Researcher: The target is the bacterial PTS system glucitol/sorbitol-specific EIIA component: MMIYCARIVAIGLFVADGLTDKMLITFDSNGPKDCLDYSLSLEPSFREESLMILPGDRLMLAGHDYLVTAVGKGAQQALFELGHLTLVFNGDLNPCHVGAVHLSGPVPNLRDLHGNLVIEEGRP

The starting nanobody, numbered sequentially along its chain, is: QLQLVESGGGLVQAGGSMRLSCAASGSITGLYMGWHRQAPGKQRELVAAILLLDLEYDDSVKGRFTISRDNTKNTVYLQMNSLKVEDTAVYYCARTRGFSLTKLYWGQGTQVTVSS

Backbone model:
């Protein structure tokens, strides 16, 4: 079942630097300009507020289907309110800070950051 | 290398307020910035952190301390209200090395002493 969907509409100037450190930040395209310089800009199209994002869920981005391995306490609220995620591609089982979502899988290539970012419930 | 200089520490009476500043030698936009403290005989601990709009506080300081940032001055602040003797420590400003959240650079620290 889909939890979240957003269209990728811009890539901030410093996103490539973040990827070299296994990190990708997102924000709604109407967010603060200096935050957007560091972020994948999103236009949300779907939010299911009755569902929680949990370890074991799936995140589809850049042609990859990532396993969610950890979710920071404030990550879902920041995502739904501001389009804001801090994605960390290191597969850790404990979130590194309140806004982080950790993913198992390869760091995406900058050139593939188009299309949609989708989060779905993991299957039992 | 981006340098960090803490200031604003000193002696303050319990219940009082103090603001710490951390001036960076270059841009801090997009960096993870934090305040850590080390009390006598203890390990350095996170107090508050800021990454863009994400704010994180240790439970012992929630509601009393506020981290903020002025990107035009390359400065991070820690406003400390309702200070307790237990807040006595050396306070260190920290920032990431690049975008890695596990690699930190530190300032030299500023002493905060809370007297009863």
């Amino acid at each position: 079942m889909m939890i979240y969907c957003a269209r990728i509409v811009a890539i901030g100037l410093f996103v490539a630097d973040g990827l070299t450190d296994k990190m990708l930040i997102t924000f709604d395209s109407n967010g603060p300009k200096d935050c957007l310089d560091y972020s994948l800009s999103l236009e949300p199209s779907f939010r299911e507020e009755s569902l929680m994002i949990l370890p074991g869920d799936r995140l589809m981005l850049a042609g990859h289907d990532y396993l969610v391995t950890a979710v920071g306490k404030g990550a879902q609220q920041a995502l739904f309110e501001l389009g804001h995620l801090t994605l960390v591609f290191n597969g850790d089982l404990n979130p590194c800070h309140v806004g982080a979502v950790h993913l198992s899988g390869p760091v995406p290539n900058l050139r593939d950051l188009h299309g949609n970012l989708v989060i779905e419930e993991g299957r039992p | 290398q981006l340098q960090l200089v803490e200031s604003g520490g000193g002696l303050v009476q319990a219940g009082g307020s103090m603001r710490l500043s951390c001036a960076a030698s270059g841009s801090i936009t997009g960096l993870y910035m934090g305040w850590h403290r080390q009390a006598p005989g203890k390990q350095r601990e996170l107090v508050a952190a800021i990454l863009l709009l994400d704010l994180e506080y240790d439970d012992s300081v929630k509601g009393r301390f506020t981290i903020s940032r002025d990107n035009t001055k390359n400065t991070v602040y820690l406003q400390m209200n309702s200070l307790k003797v237990e807040d006595t420590a050396v306070y260190y400003c920290a920032r990431t090395r690049g975008f890695s959240l596990t690699k930190l650079y530190w300032g030299q620290g500023t002493q905060v002493t809370v007297s009863s």

All structures and outcomes here come from computed predictions of the interface, with nothing measured.

What happens with D54Q, in the binder's CDR2?

Modeller: The calculation disfavors it. Asp54 hydrogen-bonds to the target's His84 and rests against His97, whereas the mutant cannot be placed reliably. A short, negatively charged side chain may suit those histidines better than a longer, neutral amide.

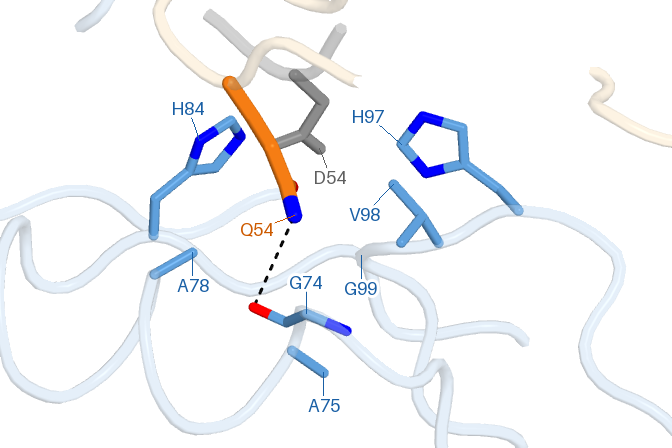
D54Q near target His84 and His97, with the old side chain gray, the new one orange and target residues blue. Here and below, any dashes link polar atoms that lie close in one sampled model; the text goes by what most predictions agree on, which may be fewer bonds.

Researcher: And F99K, in CDR3?

Modeller: The modelled interface deteriorates. Phe99 lies against the target's Asp17, Gly18, Asp21, Met23 and Tyr38, with a backbone hydrogen bond to Asp21. Lysine yields no dependable pose, which suggests that this patch prefers a broad nonpolar ring despite its aspartates. The starting design remains the baseline.

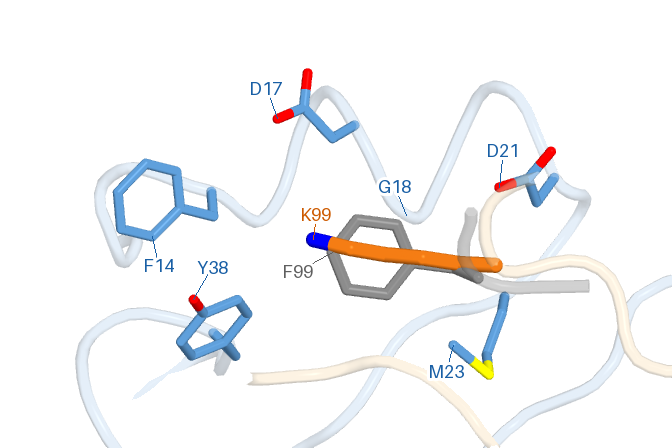
F99K among target Asp17, Asp21, Met23 and Tyr38.

Researcher: What about L51Y+L53V+S100D, spanning CDR2 and CDR3?

Modeller: This mutant is favored and becomes the baseline. Leu51 touches the target's His97; Tyr51 keeps that contact and reaches Met23 and Ile25. Val53 stays on target Phe27 but trades Pro32 and Cys35 for Leu82 and His84. Asp100 only grazes target Asp21, where serine sat more closely. The tyrosine ring plausibly covers more hydrophobic surface, though no swap can be credited separately.

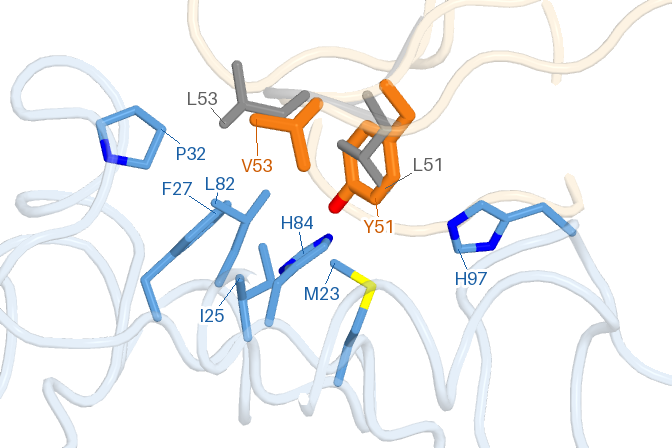
L51Y and L53V beside target Met23, Ile25, Phe27, His84 and His97.

Researcher: How does D54Q fare on this baseline?

Modeller: It is strongly disfavored. Here Asp54 hydrogen-bonds to both His84 and His97 of the target, and with glutamine the binder's placement again becomes uncertain. The likely explanation is that the histidines call for aspartate's particular reach and charge.

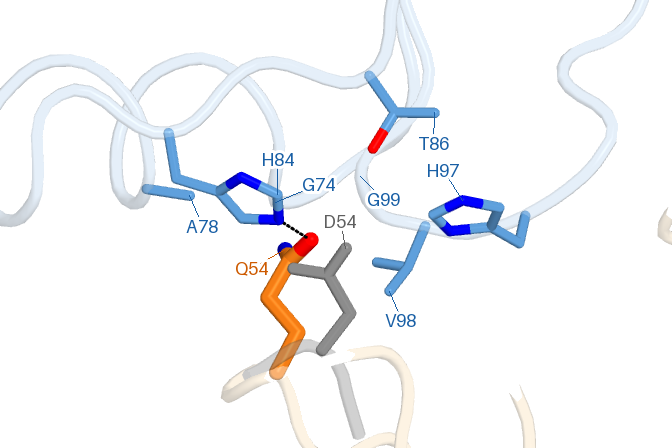
D54Q with target His84, Thr86 and His97.

Researcher: What does Y51N do in CDR2?

Modeller: The modelled interface deteriorates sharply. Tyr51 spans the target's Met23, Ile25 and His97, while the mutant has no trustworthy pose. Asparagine is probably too small and polar for a position that accommodates leucine or tyrosine.

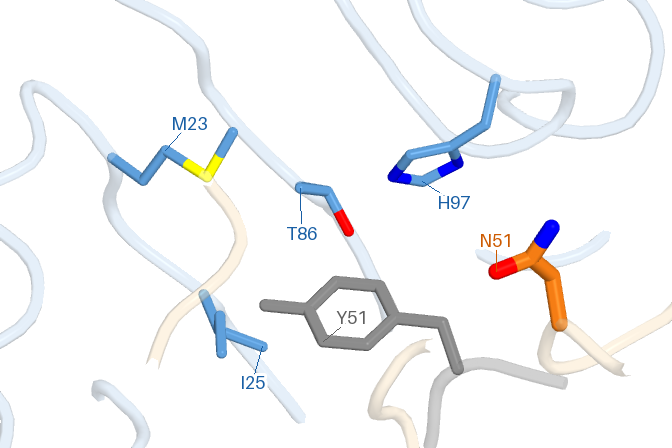
Y51N facing target Met23, Ile25, Thr86 and His97.

Researcher: And D54K+L55V+E56F+F99M, across CDR2 and CDR3?

Modeller: The calculation disfavors it heavily, and the binder shifts. Lys54 gives up aspartate's histidine bonds, instead touching target Gln77 and forming a salt bridge with Glu81. Val55 has no persistent contact, and Phe56 meets target Gly74 and Val98. Met99 keeps target Tyr38 but leaves the patch around Asp21 for Asp34 and Cys35. Although Tyr51 gains a hydrogen bond to target His84, the new polar contacts apparently cannot make up for the lost ones.

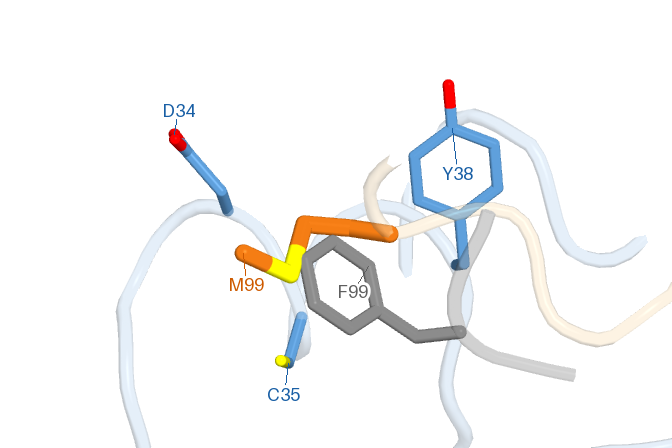
F99M near target Asp34, Cys35 and Tyr38, with the old binder overlaid on the new pose.

Researcher: What comes of L101P, in CDR3?

Modeller: The modelled interface improves, so this swap is carried forward. Leu101 contacts the target's Cys96 and His97, while Pro101 contacts Cys96 and Met23. Elsewhere, Phe99 gains target Phe14 and Ile25, and Leu31 replaces Thr29 against target Tyr38, although Tyr51 loses target Met23 and Leu52 loses target Phe27. Proline restricts the backbone and may hold CDR3 in a shape that seats Phe99 better.

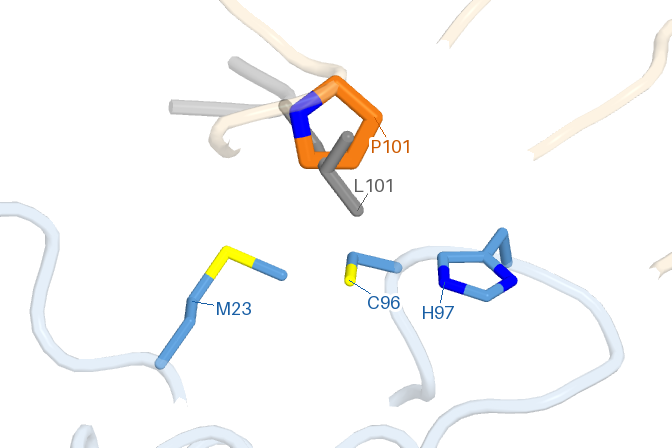
L101P next to target Met23, Cys96 and His97.

Researcher: How about Y51H+L52T+G98L+P101N, in CDR2 and CDR3?

Modeller: It is disfavored by a wide margin, with no reliable placement. In the baseline, Tyr51 and Leu52 share the target's Ile25, Pro101 covers target Met23 and Cys96, and Gly98 skims target Asp21. More polar residues may undermine that packing, and leucine may strain the loop at position 98, but these effects cannot be separated.

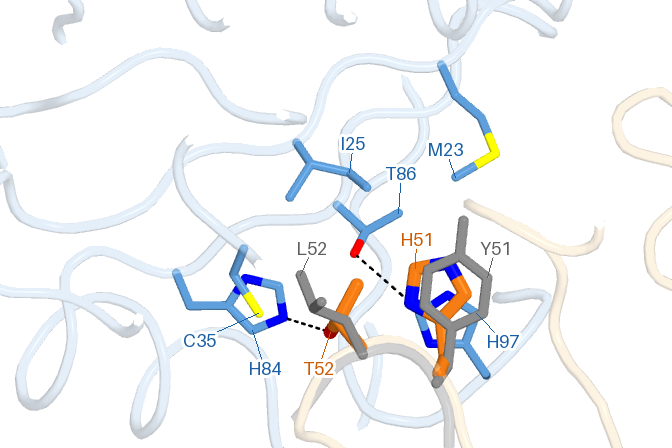
Y51H and L52T near target Ile25, Cys35 and His97.

Researcher: And L52M+D54T+E56L, all in CDR2?

Modeller: A large deterioration of the modelled interface follows. The swaps alter Leu52 on the target's Ile25 and Cys35, Asp54 at the target histidines, and Glu56 on target Val98. The new contacts are too uncertain to describe. Losing the aspartate is a plausible cause, given D54Q, though the other swaps may contribute.

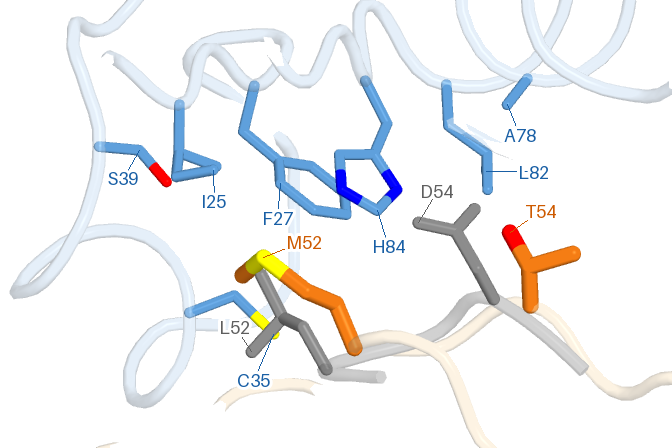
L52M and D54T beside target Ile25, Phe27, Cys35 and His84.

Researcher: What is the result of T29I, in CDR1?

Modeller: The calculation strongly disfavors it. Thr29 only brushes the target's Tyr38, whereas Ile29 packs against it and makes a backbone hydrogen bond. Elsewhere, binder Tyr32, Tyr51 and Leu52 gain target His97, Met23 and Phe27, respectively, while binder Leu31, Asp54 and Phe99 lose their packing with Tyr38, His97 and Phe14. This mixed exchange does not readily explain so large a decline.

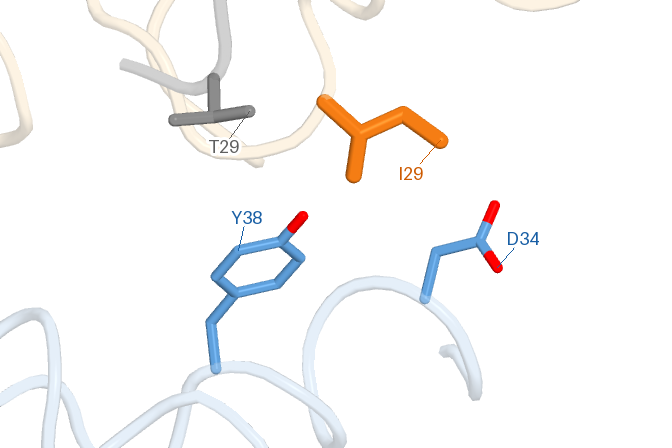
T29I by target Asp34 and Tyr38, with the old binder overlaid on the new pose.

Researcher: What about L52I+E56F+G98H, in CDR2 and CDR3?

Modeller: The modelled interface deteriorates greatly, leaving no credible pose. Isoleucine branches closer to the backbone than leucine and may fit the target's Ile25 and Cys35 less well. The other swaps put rings where Glu56 meets target Val98 and where Gly98 approaches target Asp21, so crowding is also possible.

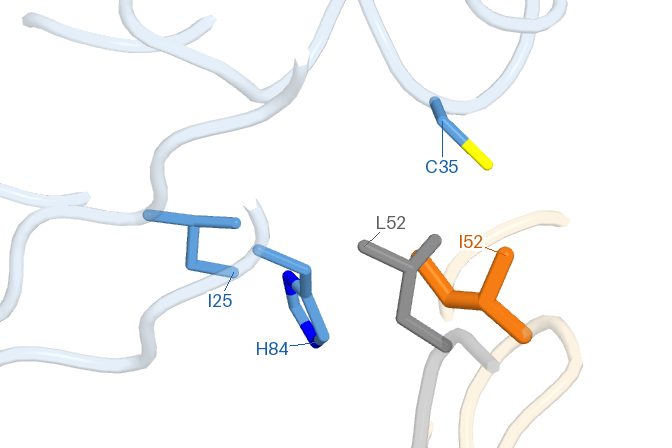
L52I near target Ile25, Cys35 and His84, with the mutant overlaid on the baseline pose.

Researcher: How does V53N+E56V+F99L fare in the same loops?

Modeller: It is heavily disfavored, and its position on the target is unresolved. Asparagine brings a polar amide to where Val53 meets the target's Phe27 and His84, and valine shortens the side chain facing target Val98. Leu99 remains hydrophobic but may lack the breadth to span target Phe14, Ile25 and Tyr38 as phenylalanine does.

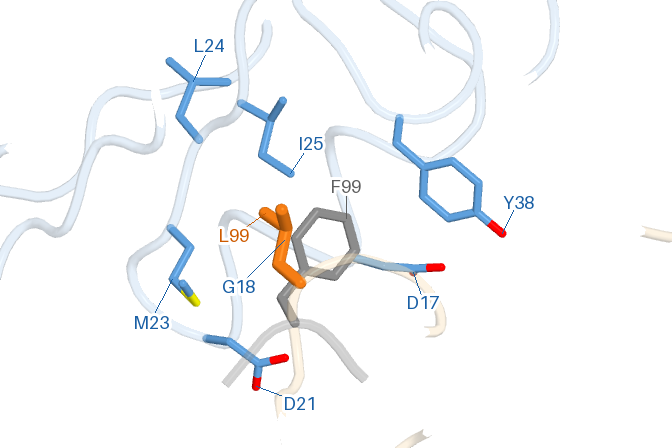
F99L among target Asp17, Asp21, Ile25 and Tyr38.

Researcher: And Y51F+D54G+G98K+F99L?

Modeller: The calculation disfavors this mutant strongly too, giving no settled pose. It removes the hydroxyl from Tyr51, which lies on the target's Ile25 and His97, along with the Asp54 side chain at target His84 and the Phe99 ring. It also puts lysine at a flexible CDR3 position. Disturbing both loops together probably costs too much.

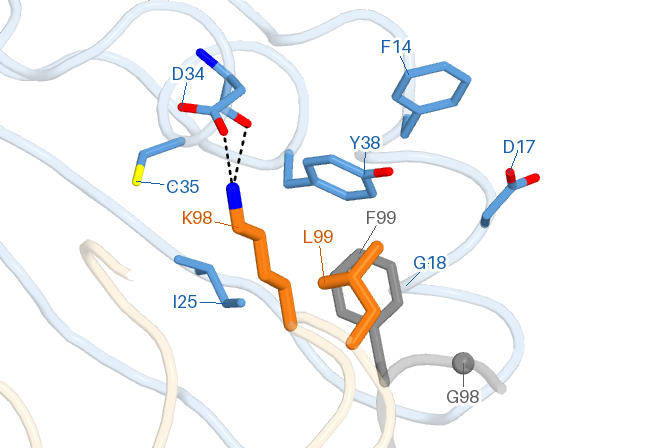
F99L and G98K near target Phe14, Asp17, Ile25 and Tyr38.

Researcher: What happens with V53F+D54L+L55I+F99K?

Modeller: The modelled interface deteriorates severely, and no new contacts can be trusted. Leucine's side chain cannot replace the Asp54 hydrogen bond to the target's His84, and Lys99 is already disfavored alone in the starting design. Phe53 might also crowd target Phe27, while Leu55 has only a glancing contact with target Val98 to lose.

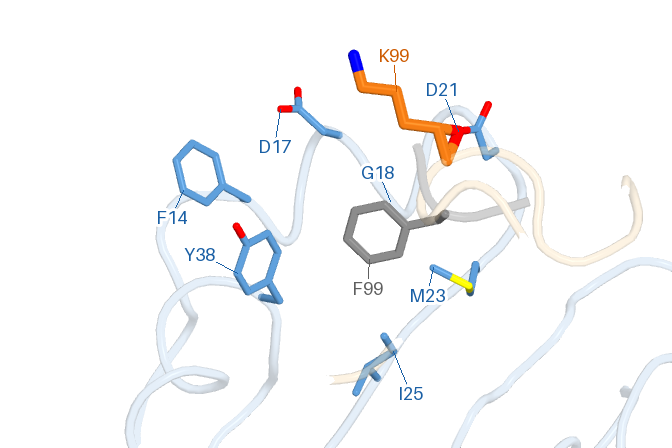
F99K beside target Phe14, Asp17, Asp21, Ile25 and Tyr38.

Researcher: How about V53I+L55Y+D100H, also in CDR2 and CDR3?

Modeller: It is strongly disfavored. Ile53 touches the target's Phe27 and His84 just as valine does, and Tyr55, like leucine, hardly reaches target Val98. His100 settles against target Met23, which Asp100 only grazes. Such similar contacts do not account for the result.

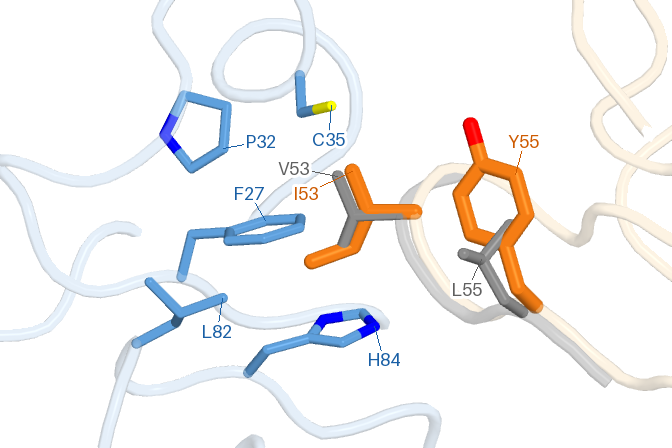
V53I and L55Y with target Phe27, Leu82 and His84.

Researcher: What does D54I+L55M+F99W do?

Modeller: The modelled interface deteriorates by a large amount, and the binder moves. Trp99 retains much of phenylalanine's patch but lacks its contact with target Phe14 and its backbone bond to Asp21. Ile54 leaves the histidines for target Val98, and Met55 makes no lasting contact. Tyr51 now hydrogen-bonds to target His84, but Leu52 loses target Ile25 and Cys35, and Leu31 loses target Tyr38. An aromatic ring at position 99 seems insufficient to hold the arrangement by itself.

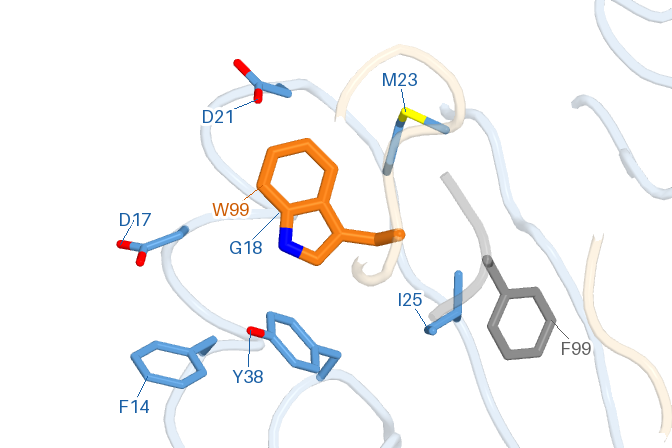
F99W among target Phe14, Asp21, Met23 and Tyr38, with the old binder overlaid on the new pose.

Researcher: And T29I+G30S+T96S+R97K, in CDR1 and CDR3?

Modeller: This mutant is favored by the calculation and becomes the baseline. Where Thr29 only skims the target's Tyr38, Ile29 packs against Phe14, Asp17 and Tyr38. Ser30 and Ser96, like their predecessors, make no stable contact, and Lys97 just reaches target Asp21. Tyr51 also gains target Thr86. Since T29I alone is strongly disfavored, the accompanying swaps matter, perhaps by adjusting the loops so that isoleucine sits differently.

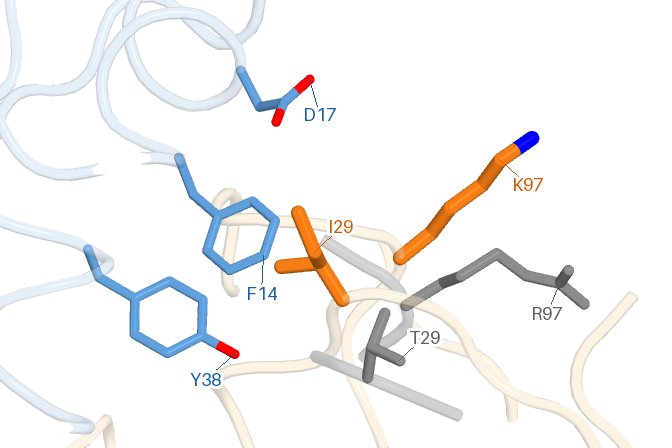
T29I and R97K with target Phe14, Asp17 and Tyr38.

Researcher: Which design is best overall?

Modeller: That last mutant, which carries T29I+G30S+L51Y+L53V+T96S+R97K+S100D+L101P. Its modelled interface is greatly improved over the start and is predicted with confidence.

Its sequence is: QLQLVESGGGLVQAGGSMRLSCAASGSIISLYMGWHRQAPGKQRELVAAIYLVDLEYDDSVKGRFTISRDNTKNTVYLQMNSLKVEDTAVYYCARSKGFDPTKLYWGQGTQVTVSS

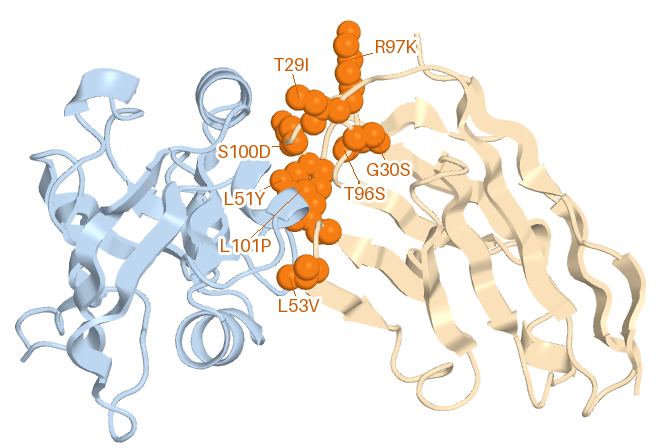
The final complex, with the target pale blue, the binder pale orange and side chains that differ from the start as orange spheres.

Researcher: What does this target want from a binder?

Modeller: The predictions favor phenylalanine at binder position 99, set among the target's Phe14, Met23, Ile25 and Tyr38 with a backbone bond to Asp21, and aspartate at position 54, beside target His84 and His97. Every mutant replacing either is disfavored, although only D54Q and F99K isolate those positions.

Around them, the calculation favors largely nonpolar packing: Tyr51 on target Ile25 and His97, Leu52 on target Ile25 and Cys35, a compact Val53 on target Phe27, and Pro101 on target Met23 and Cys96. The binder's Leu31 and Ile29 cover target Tyr38, but isoleucine is favored only with its accompanying loop swaps.

The predictions argue against a small polar residue at 51, lysine at 99 and even a modest change at 54. They also caution against judging a swap by its added contacts, since a new hydrogen bond or salt bridge can accompany a much poorer modelled interface.